# Reading an antibody interface on a Streptomyces N-acetyltransferase

The starting design is an antibody Fv modelled against a RimJ/RimL family protein N-acetyltransferase from Streptomyces, possibly just one domain of it. All structures and binding outcomes here come from computation, not measurement.

Target: MASGACRSLARWAFDDAGLFRLELGHRVNNPASCRVAGAAGFAVEGLQRQKLEYDGVRHDVETHARLATDPEPAEAGRPARPPAT

Starting design: VH: EVQLVQSGAEVKKPGESLKISCKASGYTFTRYRMGWVRQMPGKGLEWMGIIYINNGGTRYSPSFQGQVTISADKSISTAYLQWSSLKASDTAMYYCARINQYYPGLEYWGQGTLVTVSS VL: DIQMTQSPSSLSASVGDRVTITCQASQDIDDYLNWYQQKPGKAPKLLIYDADYLETGVPSRFSGSGSGTDFTLTISSLQPEDIATYYCQQDENTTLFTFGQGTKVEIK

Computed backbone of the complex, before any changes:
Amino acid sequence: MASGACRSLARWAFDDAGLFRLELGHRVNNPASCRVAGAAGFAVEGLQRQKLEYDGVRHDVETHARLATDPEPAEAGRPARPPAT
Amino acid sequence: EVQLVQSGAEVKKPGESLKISCKASGYTFTRYRMGWVRQMPGKGLEWMGIIYINNGGTRYSPSFQGQVTISADKSISTAYLQWSSLKASDTAMYYCARINQYYPGLEYWGQGTLVTVSS
Amino acid sequence: DIQMTQSPSSLSASVGDRVTITCQASQDIDDYLNWYQQKPGKAPKLLIYDADYLETGVPSRFSGSGSGTDFTLTISSLQPEDIATYYCQQDENTTLFTFGQGTKVEIK
Repeated sequence: MASGACRSLARWAFDDAGLFRLELGHRVNNPASCRVAGAAGFAVEGLQRQKLEYDGVRHDVETHARLATDPEPAEAGRPARPPAT
Repeated sequence: EVQLVQSGAEVKKPGESLKISCKASGYTFTRYRMGWVRQMPGKGLEWMGIIYINNGGTRYSPSFQGQVTISADKSISTAYLQWSSLKASDTAMYYCARINQYYPGLEYWGQGTLVTVSS
Repeated sequence: DIQMTQSPSSLSASVGDRVTITCQASQDIDDYLNWYQQKPGKAPKLLIYDADYLETGVPSRFSGSGSGTDFTLTISSLQPEDIATYYCQQDENTTLFTFGQGTKVEIK
């Protein structure tokens, strides 16, 4: 569900808004967001040290990107499993 | 064809330094993360740490923080694992492995580098 | 720190047998678990990711299941080439993994 929404937004951003590069990041302890990004064709690019803070704890952020020239997710990545309910 | 070719076996004495290498070919080196895994003789696999080749970010398993250094040279598509002072307990097989771009699976592995540290 | 416990530590089975290996996490890791095969004298090979997705080129006799804390790798019909040690690995944190201690599978 979330990866499908992310793919649809990316398609709109490339085709209608004319953007070339999309980025997203997630805390390294948020694997659900990692899988959503991967299933939407966003490849991992880097690590941002201690970028986010929640409840006094700092977290690393893993960054992903997808370019307008990258293959569609069905060609480049593996389908994400839906999150468990 | 993706290949990870590791440097040859090493025989060292305690206290010596060592840097082993993992040369990547068949893909764009900077687009993937690389991990290092230790396997002590007759034992299981142990995660050591990761490098994000693109920006050089590293993270280590707590057991290895401060014990080893992970690095890379983008110009020759090579990742490194380094000790400043070896111990006998560092005797093990060491693997490099490429992490998939879209999920954190170790999809391609080097052949391993056997490090023997004897007093 | 997430501990991964595999059982059994070793097993012997005949060609054609159904083999089941289990992996238990010390805390809920949803389905963020991978399985690896290491044949004697070789580097490990990724078999399964996200608990139940087969990696490309992996024979369909391999399957994974489970979520939360309890996971299973199944070989529906054991073949001679499946002699190996099998490892589970959690990736709840995308930079900090933990392997199980391994399960050695032998042909009887």

Numbering runs sequentially along each chain. Binder residues are marked VH or VL, and unmarked residues belong to the target.

VH lies along the target strand from A43 to L47, with VH R33 and VH Y52 both engaging E62. VH Y102 reaches across to G38 and A76. VL covers V28 and the helix from P31 to R35, bringing acidic side chains to R35 and R81.

Each mutant is built from and compared with the baseline, the best design so far.

## VH R to L at position 59, VH Y to N at position 103

Q: VH R59 rests on L47 and forms a salt bridge with D60, while VH Y103 touches R78. What do these replacements do?

A: The mutant ranks about the same, so the baseline stays. In a shifted pose, VH L59 meets V28 and L47, VH N103 still touches R78, and VL Y32 loses contacts. New hydrophobic contact may offset the lost salt bridge.

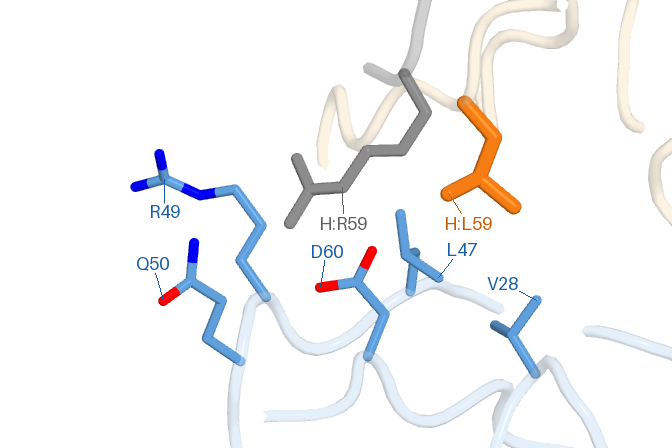
VH R to L at position 59 near L47 and D60, with old side chains gray, new ones orange and target residues blue in all close-ups. Only one of the repeated predictions is pictured each time, with dashes for its possible hydrogen bonds; the text follows the consensus of the predictions, so the two can differ.

## VH G to V at position 57, VL T to V at position 94

Q: VH G57 grazes L47. VL T94 touches C34 and hydrogen-bonds to E62 and, backbone to backbone, to V28. How do two valines fare?

A: Computed binding goes up, and this becomes the baseline. VH V57 contacts L47 and R49. VL V94 keeps the backbone bond and nestles against V28, C34 and E62. Added nonpolar contact plausibly outweighs the lost hydroxyl bond, though neither valine is tested alone.

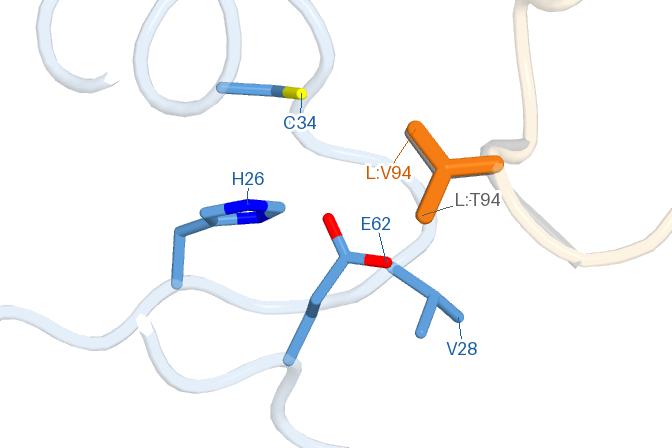
VL T to V at position 94, with H26, V28, C34 and E62.

## VH Y to K at position 52, VL V to H at position 94

Q: VH Y52 covers V44, G46 and L47 and hydrogen-bonds to E62. VL V94 sits against V28, C34 and E62. What follows?

A: The mutant ranks far worse. It has no reliable pose, so new contacts cannot be read. Both sites may suit polar, potentially charged replacements poorly.

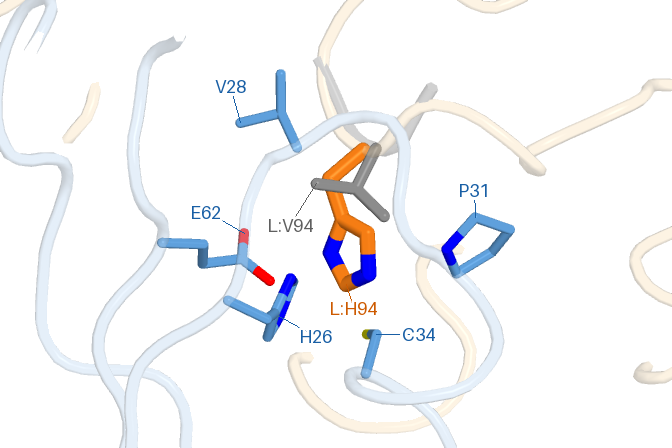
VL V to H at position 94, overlaid on the earlier pose near V28, C34 and E62.

## VH Q to K at position 101, VL D to L at position 50

Q: VH Q101 touches A43 and pairs its backbone with V44. VL D50 forms salt bridges with R35 and R78. Does predicted binding move?

A: It is essentially unchanged, and the baseline stays. VH K101 keeps both contacts, as expected if the backbone matters most. VL L50 only brushes the target, suggesting those salt bridges are dispensable.

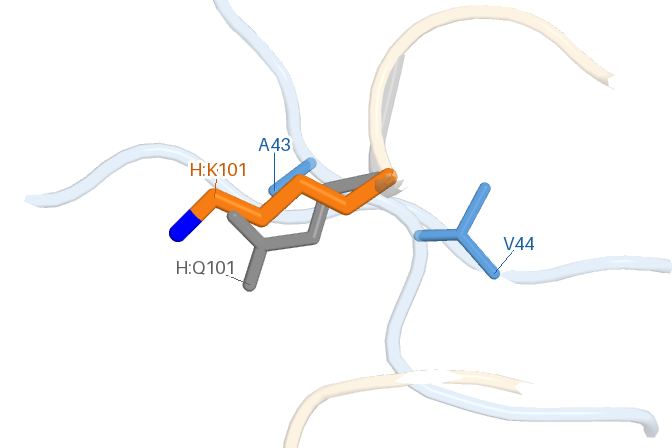
VH Q to K at position 101, with A43 and V44.

## VH T to N at position 28, VH G to L at position 105, VL E to Y at position 92

Q: Neither VH residue has a lasting target contact, and VL E92 touches P31. What is the effect?

A: The predicted effect is positive, giving a new baseline. VL Y92 stays on P31, where a ring may suit proline better than a carboxylate does. The VH replacements make no steady contact, but VH Y103 gains R35, G38 and a hydrogen bond to the A39 backbone, perhaps through a reshaped loop.

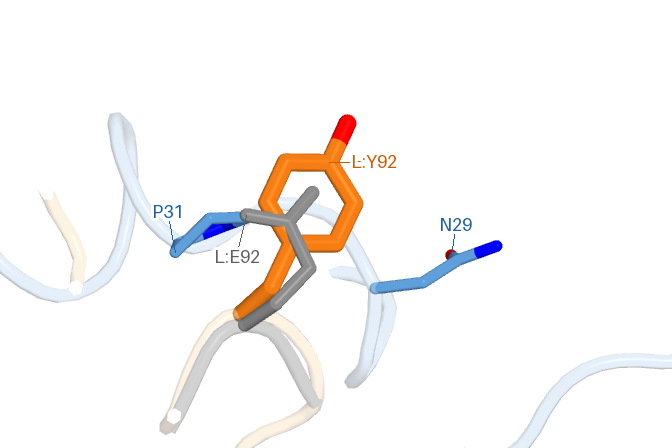
VL E to Y at position 92, with N29 and P31.

## VH V to F at position 57, VH Y to L at position 103, VL V to R at position 94

Q: VH V57 touches L47, VH Y103 hydrogen-bonds to the G38 and A39 backbone, and VL V94 meets H26, V28, C34 and E62. How does this mutant compare?

A: It is a poorer predicted binder. VH F57 trades L47 for R49, VH L103 moves to C34 and P79 without those hydrogen bonds, and VL R94 gains P31 but loses E62. Any of these losses could contribute.

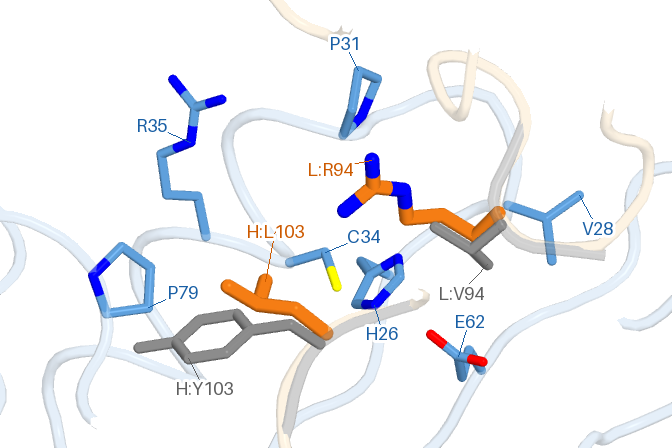
VL V to R at position 94 and VH Y to L at position 103, near V28, C34, R35 and P79.

## VH R to Q at position 33, VH Y to F at position 52, VL Y to R at position 32

Q: VH R33 and VH Y52 both bond to E62. VL Y32 lies over P31, A32 and R35, hydrogen-bonding to the A32 backbone. What happens?

A: The mutant is predicted to bind more weakly. VH Q33 and VH F52 stay on the strand but release E62, and VL R32 puts positive charge beside R35. Lost bonds and repulsion are both plausible causes.

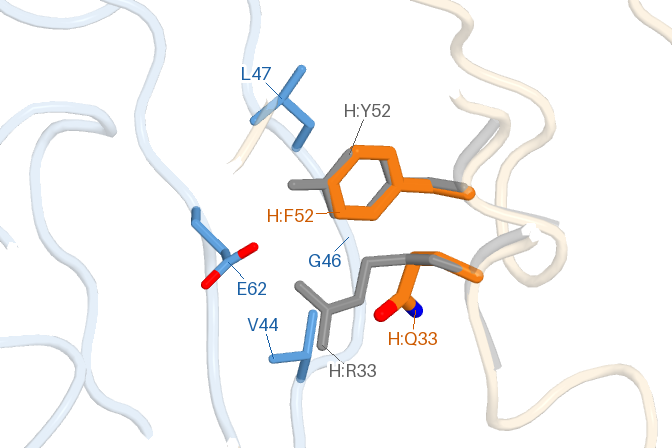
VH Y to F at position 52 and VH R to Q at position 33, with V44, G46, L47 and E62.

## VL D to I at position 31, VL Y to L at position 49, VL D to P at position 50

Q: Both aspartates now form salt bridges with R35, and VL Y49 touches P79. Where does this mutant rank?

A: About level with the baseline, which stays. VL I31 and VL L49 make no steady contact, and VL P50 merely skims R35 and P79. These salt bridges seem to add little, perhaps because water competes for the charges.

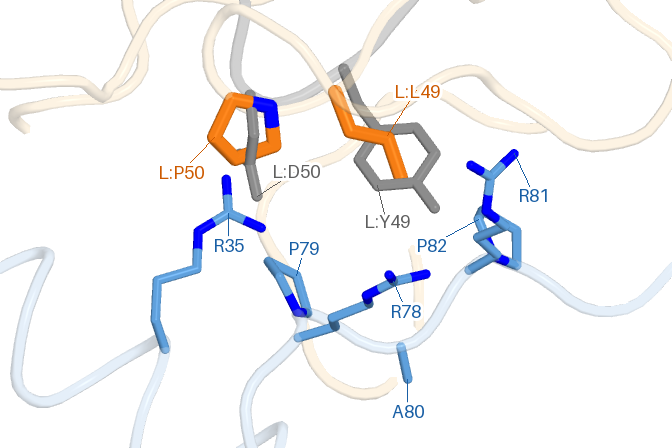
VL D to P at position 50 and VL Y to L at position 49, near R35 and P79.

## VH L to G at position 105, VH E to D at position 107, VL V to T at position 94

Q: Neither VH residue steadily touches the target, while VL V94 sits among H26, V28, C34 and E62. What results?

A: Computed binding goes down sharply, leaving no dependable pose. Two replacements restore starting residues and may undo earlier gains. Yet the starting design holds a pose with both, so VH D107 or the combination may also matter.

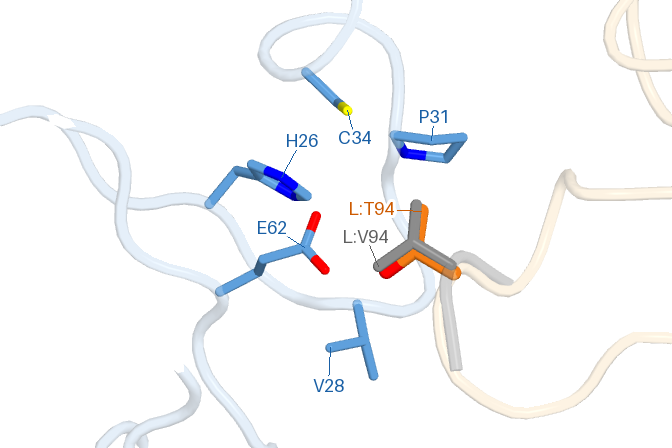
VL V to T at position 94, near H26, V28, C34 and E62.

## VH R to I at position 33, VH Y to N at position 52, VL D to A at position 50

Q: The VH pair grips V44 and E62, and VL D50 pairs with R35. How do smaller side chains fare?

A: The predicted effect is strongly negative, and the pose is uncertain. Since VL position 50 tolerates other replacements, the VH pair is the likelier cause.

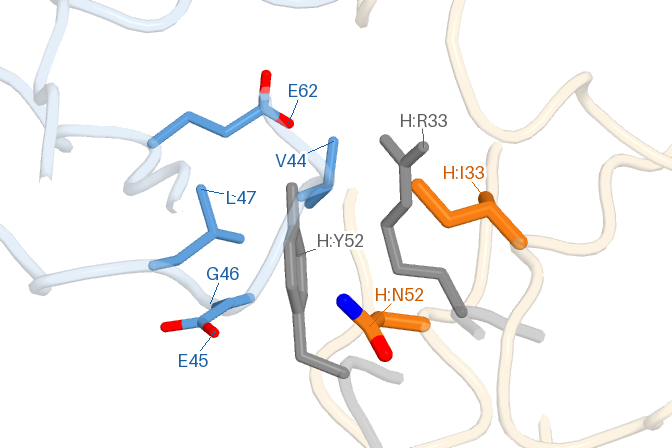
VH Y to N at position 52 and VH R to I at position 33, near V44, L47 and E62.

## VH Y to T at position 102, VH L to D at position 105

Q: VH Y102 spans G38, G41, F42, A43 and A76, and VH L105 has no steady contact. What changes?

A: The mutant ranks worse. The pose shifts, placing VH T102 on R35, G38 and A39, while VH D105 pairs with R78. VH Q101 and VH Y103 lose their bonds to the V44 and A39 backbone. New salt bridges apparently cannot repay a displaced loop.

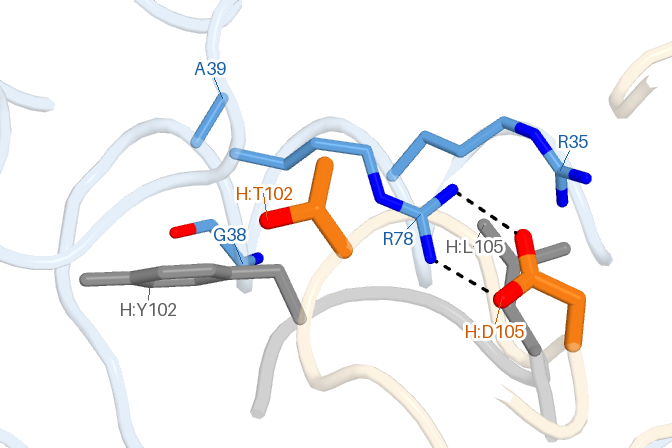
VH Y to T at position 102 and VH L to D at position 105, with the old binder overlaid on the new pose near R35, G38, A39 and R78.

## VH Y to R at position 52, VL Y to V at position 32

Q: One tyrosine covers V44, G46, L47 and E62, the other P31, A32 and R35. What does replacing both do?

A: The mutant is predicted to bind much more weakly. VH R52 forms a salt bridge with E62 but leaves V44, and VL V32 retains only P31. Charge pairing seems not to compensate for losing two broad rings.

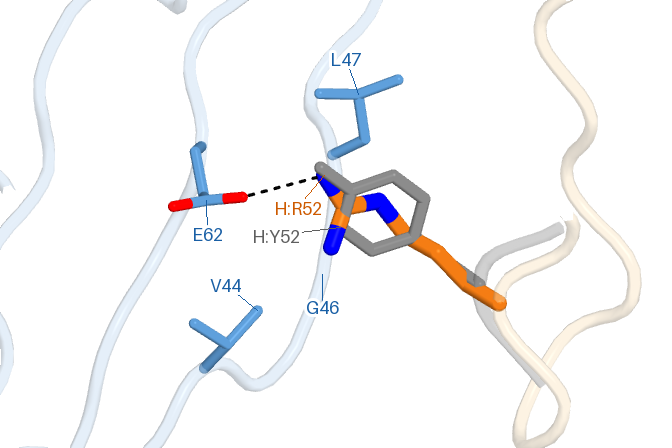
VH Y to R at position 52, with V44, G46, L47 and E62.

## VH P to F at position 104, VH L to Y at position 105, VL Y to M at position 32

Q: VH P104 grazes C34, VH L105 has no lasting contact, and VL Y32 lies on the helix at P31, A32 and R35. What is predicted?

A: A much poorer binder. VH F104 reaches C34 and E62, VH Y105 finds no steady partner, and VL M32 lacks the A32 hydrogen bond. Neighbouring contacts also disappear, so the added bulk may distort the fit.

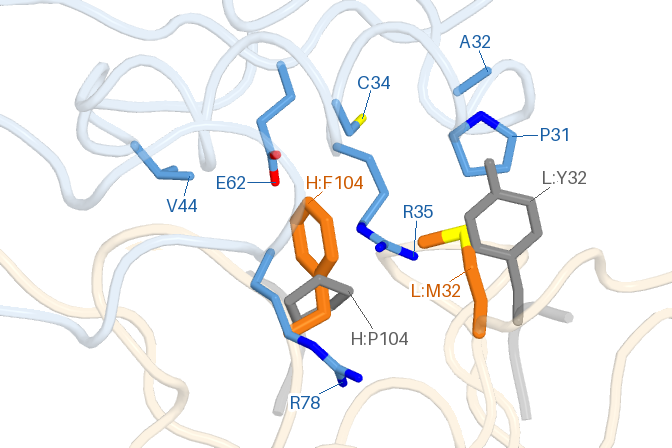
VL Y to M at position 32 and VH P to F at position 104, near P31, C34, R35 and E62.

## VH Y to R at position 52, VL Y to P at position 92, VL V to L at position 94

Q: VH Y52 holds the strand and E62, VL Y92 touches P31, and VL V94 lies against V28 and C34. How does this rank?

A: Far worse, with no trustworthy pose. VH R52 is again a suspect, though proline could also bend the VL loop that pairs with V28.

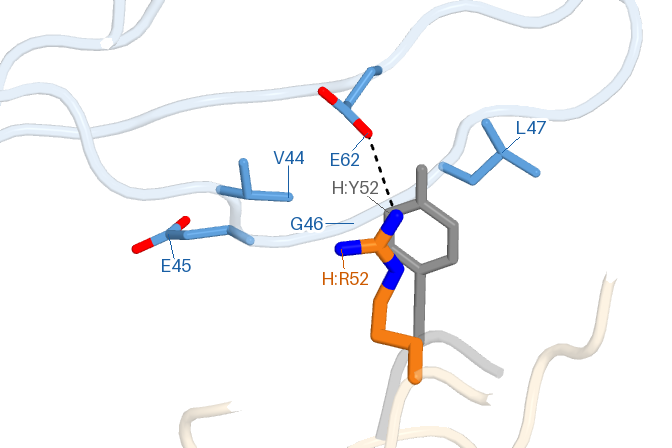
VH Y to R at position 52, near V44, E45, L47 and E62.

## VH R to G at position 33, VH Y to N at position 52, VL D to Y at position 31

Q: The VH pair contacts V44 and E62, and VL D31 pairs with R35. Which way does computed binding go?

A: It goes down steeply, and no pose is convincing. VL position 31 accepts isoleucine earlier, so suspicion falls mainly on the shortened VH side chains.

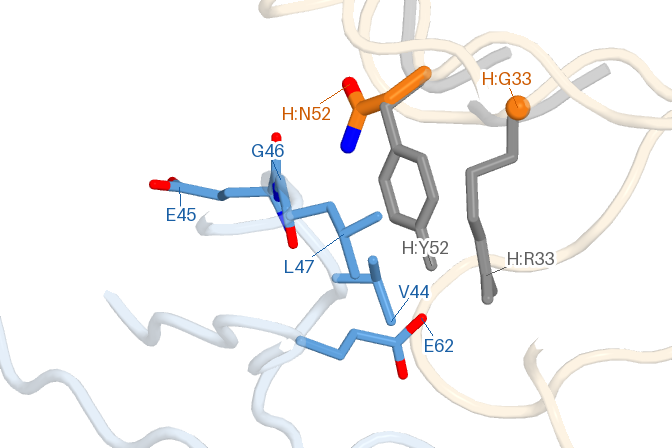
VH Y to N at position 52 and VH R to G at position 33, overlaid on the earlier pose near V44 and E62.

## VH Y to R at position 52, VH Y to H at position 103, VL Y to G at position 32

Q: These tyrosines hydrogen-bond to E62, the G38 and A39 backbone, and the A32 backbone, respectively. What is the outcome?

A: The mutant ranks far worse and cannot be placed with confidence. Losing three rings and their hydroxyls probably weakens the hold on both strand and helix.

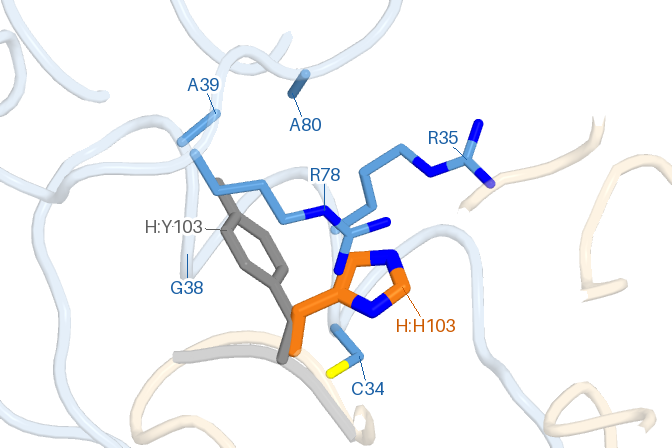
VH Y to H at position 103, overlaid on the earlier pose near R35, G38 and A39.

## VH Y to K at position 52, VH R to P at position 59, VL Y to L at position 49

Q: VH Y52 covers the strand, VH R59 meets L47 and D60, and VL Y49 touches P79. How does this combination fare?

A: The predicted effect is strongly negative, with the pose unresolved. VL L49 is tolerated earlier, which points toward the lost VH Y52 or a proline disrupting the antibody's own strand.

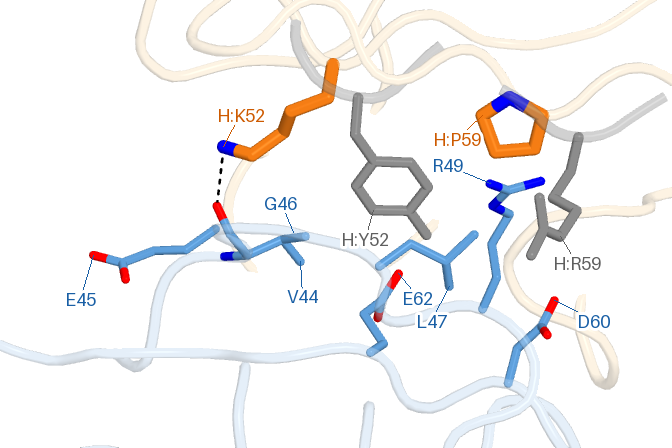
VH Y to K at position 52 and VH R to P at position 59, near L47, D60 and E62.

## VH I to T at position 53, VH R to T at position 59, VL D to N at position 91

Q: VH I53 has no steady contact, VH R59 meets L47 and D60, and VL D91 brushes P31. What do these replacements bring?

A: The mutant is predicted to bind more tightly and becomes the baseline. VH T59 keeps L47 without the D60 salt bridge, and the other two positions stay marginal. VL V94 gains P31 while a few contacts elsewhere fade. The contacts do not clearly explain the improvement.

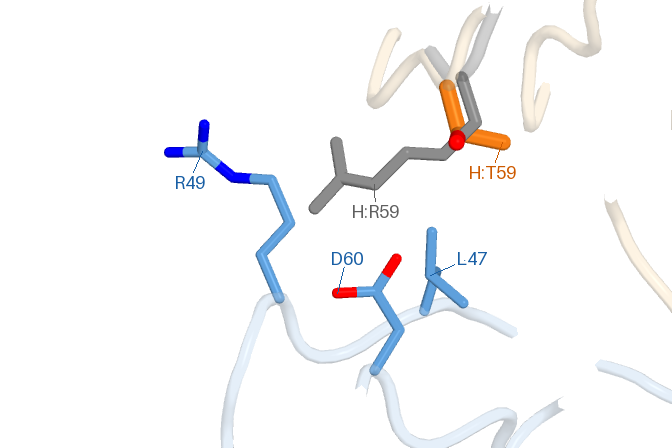
VH R to T at position 59, with L47, R49 and D60.

## The resulting design

This last baseline is the best overall, ranking far better than the start, with a confidently predicted interface.

Final design: VH: EVQLVQSGAEVKKPGESLKISCKASGYNFTRYRMGWVRQMPGKGLEWMGIIYTNNGVTTYSPSFQGQVTISADKSISTAYLQWSSLKASDTAMYYCARINQYYPLLEYWGQGTLVTVSS VL: DIQMTQSPSSLSASVGDRVTITCQASQDIDDYLNWYQQKPGKAPKLLIYDADYLETGVPSRFSGSGSGTDFTLTISSLQPEDIATYYCQQNYNVTLFTFGQGTKVEIK

It carries forward VH N28, VH T53, VH V57, VH T59, VH L105, VL N91, VL Y92 and VL V94. In this model VH L105 also reaches R78.

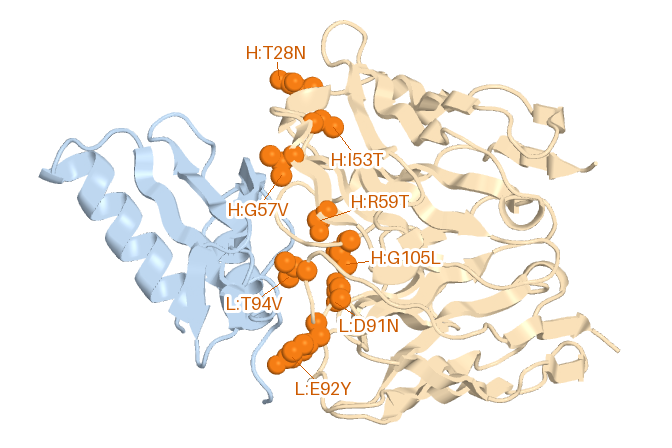
The final complex, with the target pale blue, the binder pale orange and side chains that differ from the start as orange spheres.

## What this target wants from a binder

Replacements always come in groups here, so preferences at single positions are inferences.

The predictions favor tyrosines that combine broad contact with a hydrogen bond: VH Y52 over V44 to L47 and E62, VH Y102 between G38 and A76, VH Y103 at A39, and VL Y32 on the helix around A32. They also favor VH R33 as a positive partner for E62, and backbone pairing from VH position 101 to V44 and VL position 94 to V28.

Compact valines appear to suit VH position 57 beside L47 and VL position 94 beside V28 and C34. The favored designs also place a ring at VL position 92 against P31 and keep leucine at VH position 105. Salt bridges from VH position 59 and VL positions 31 and 50 look optional.

The predictions argue against replacing VH Y52 or VL Y32, even with a side chain that forms a salt bridge. They also disfavor shrinking VH R33 or VH Y102, placing positive charge beside R35, and putting larger or polar residues at VL position 94.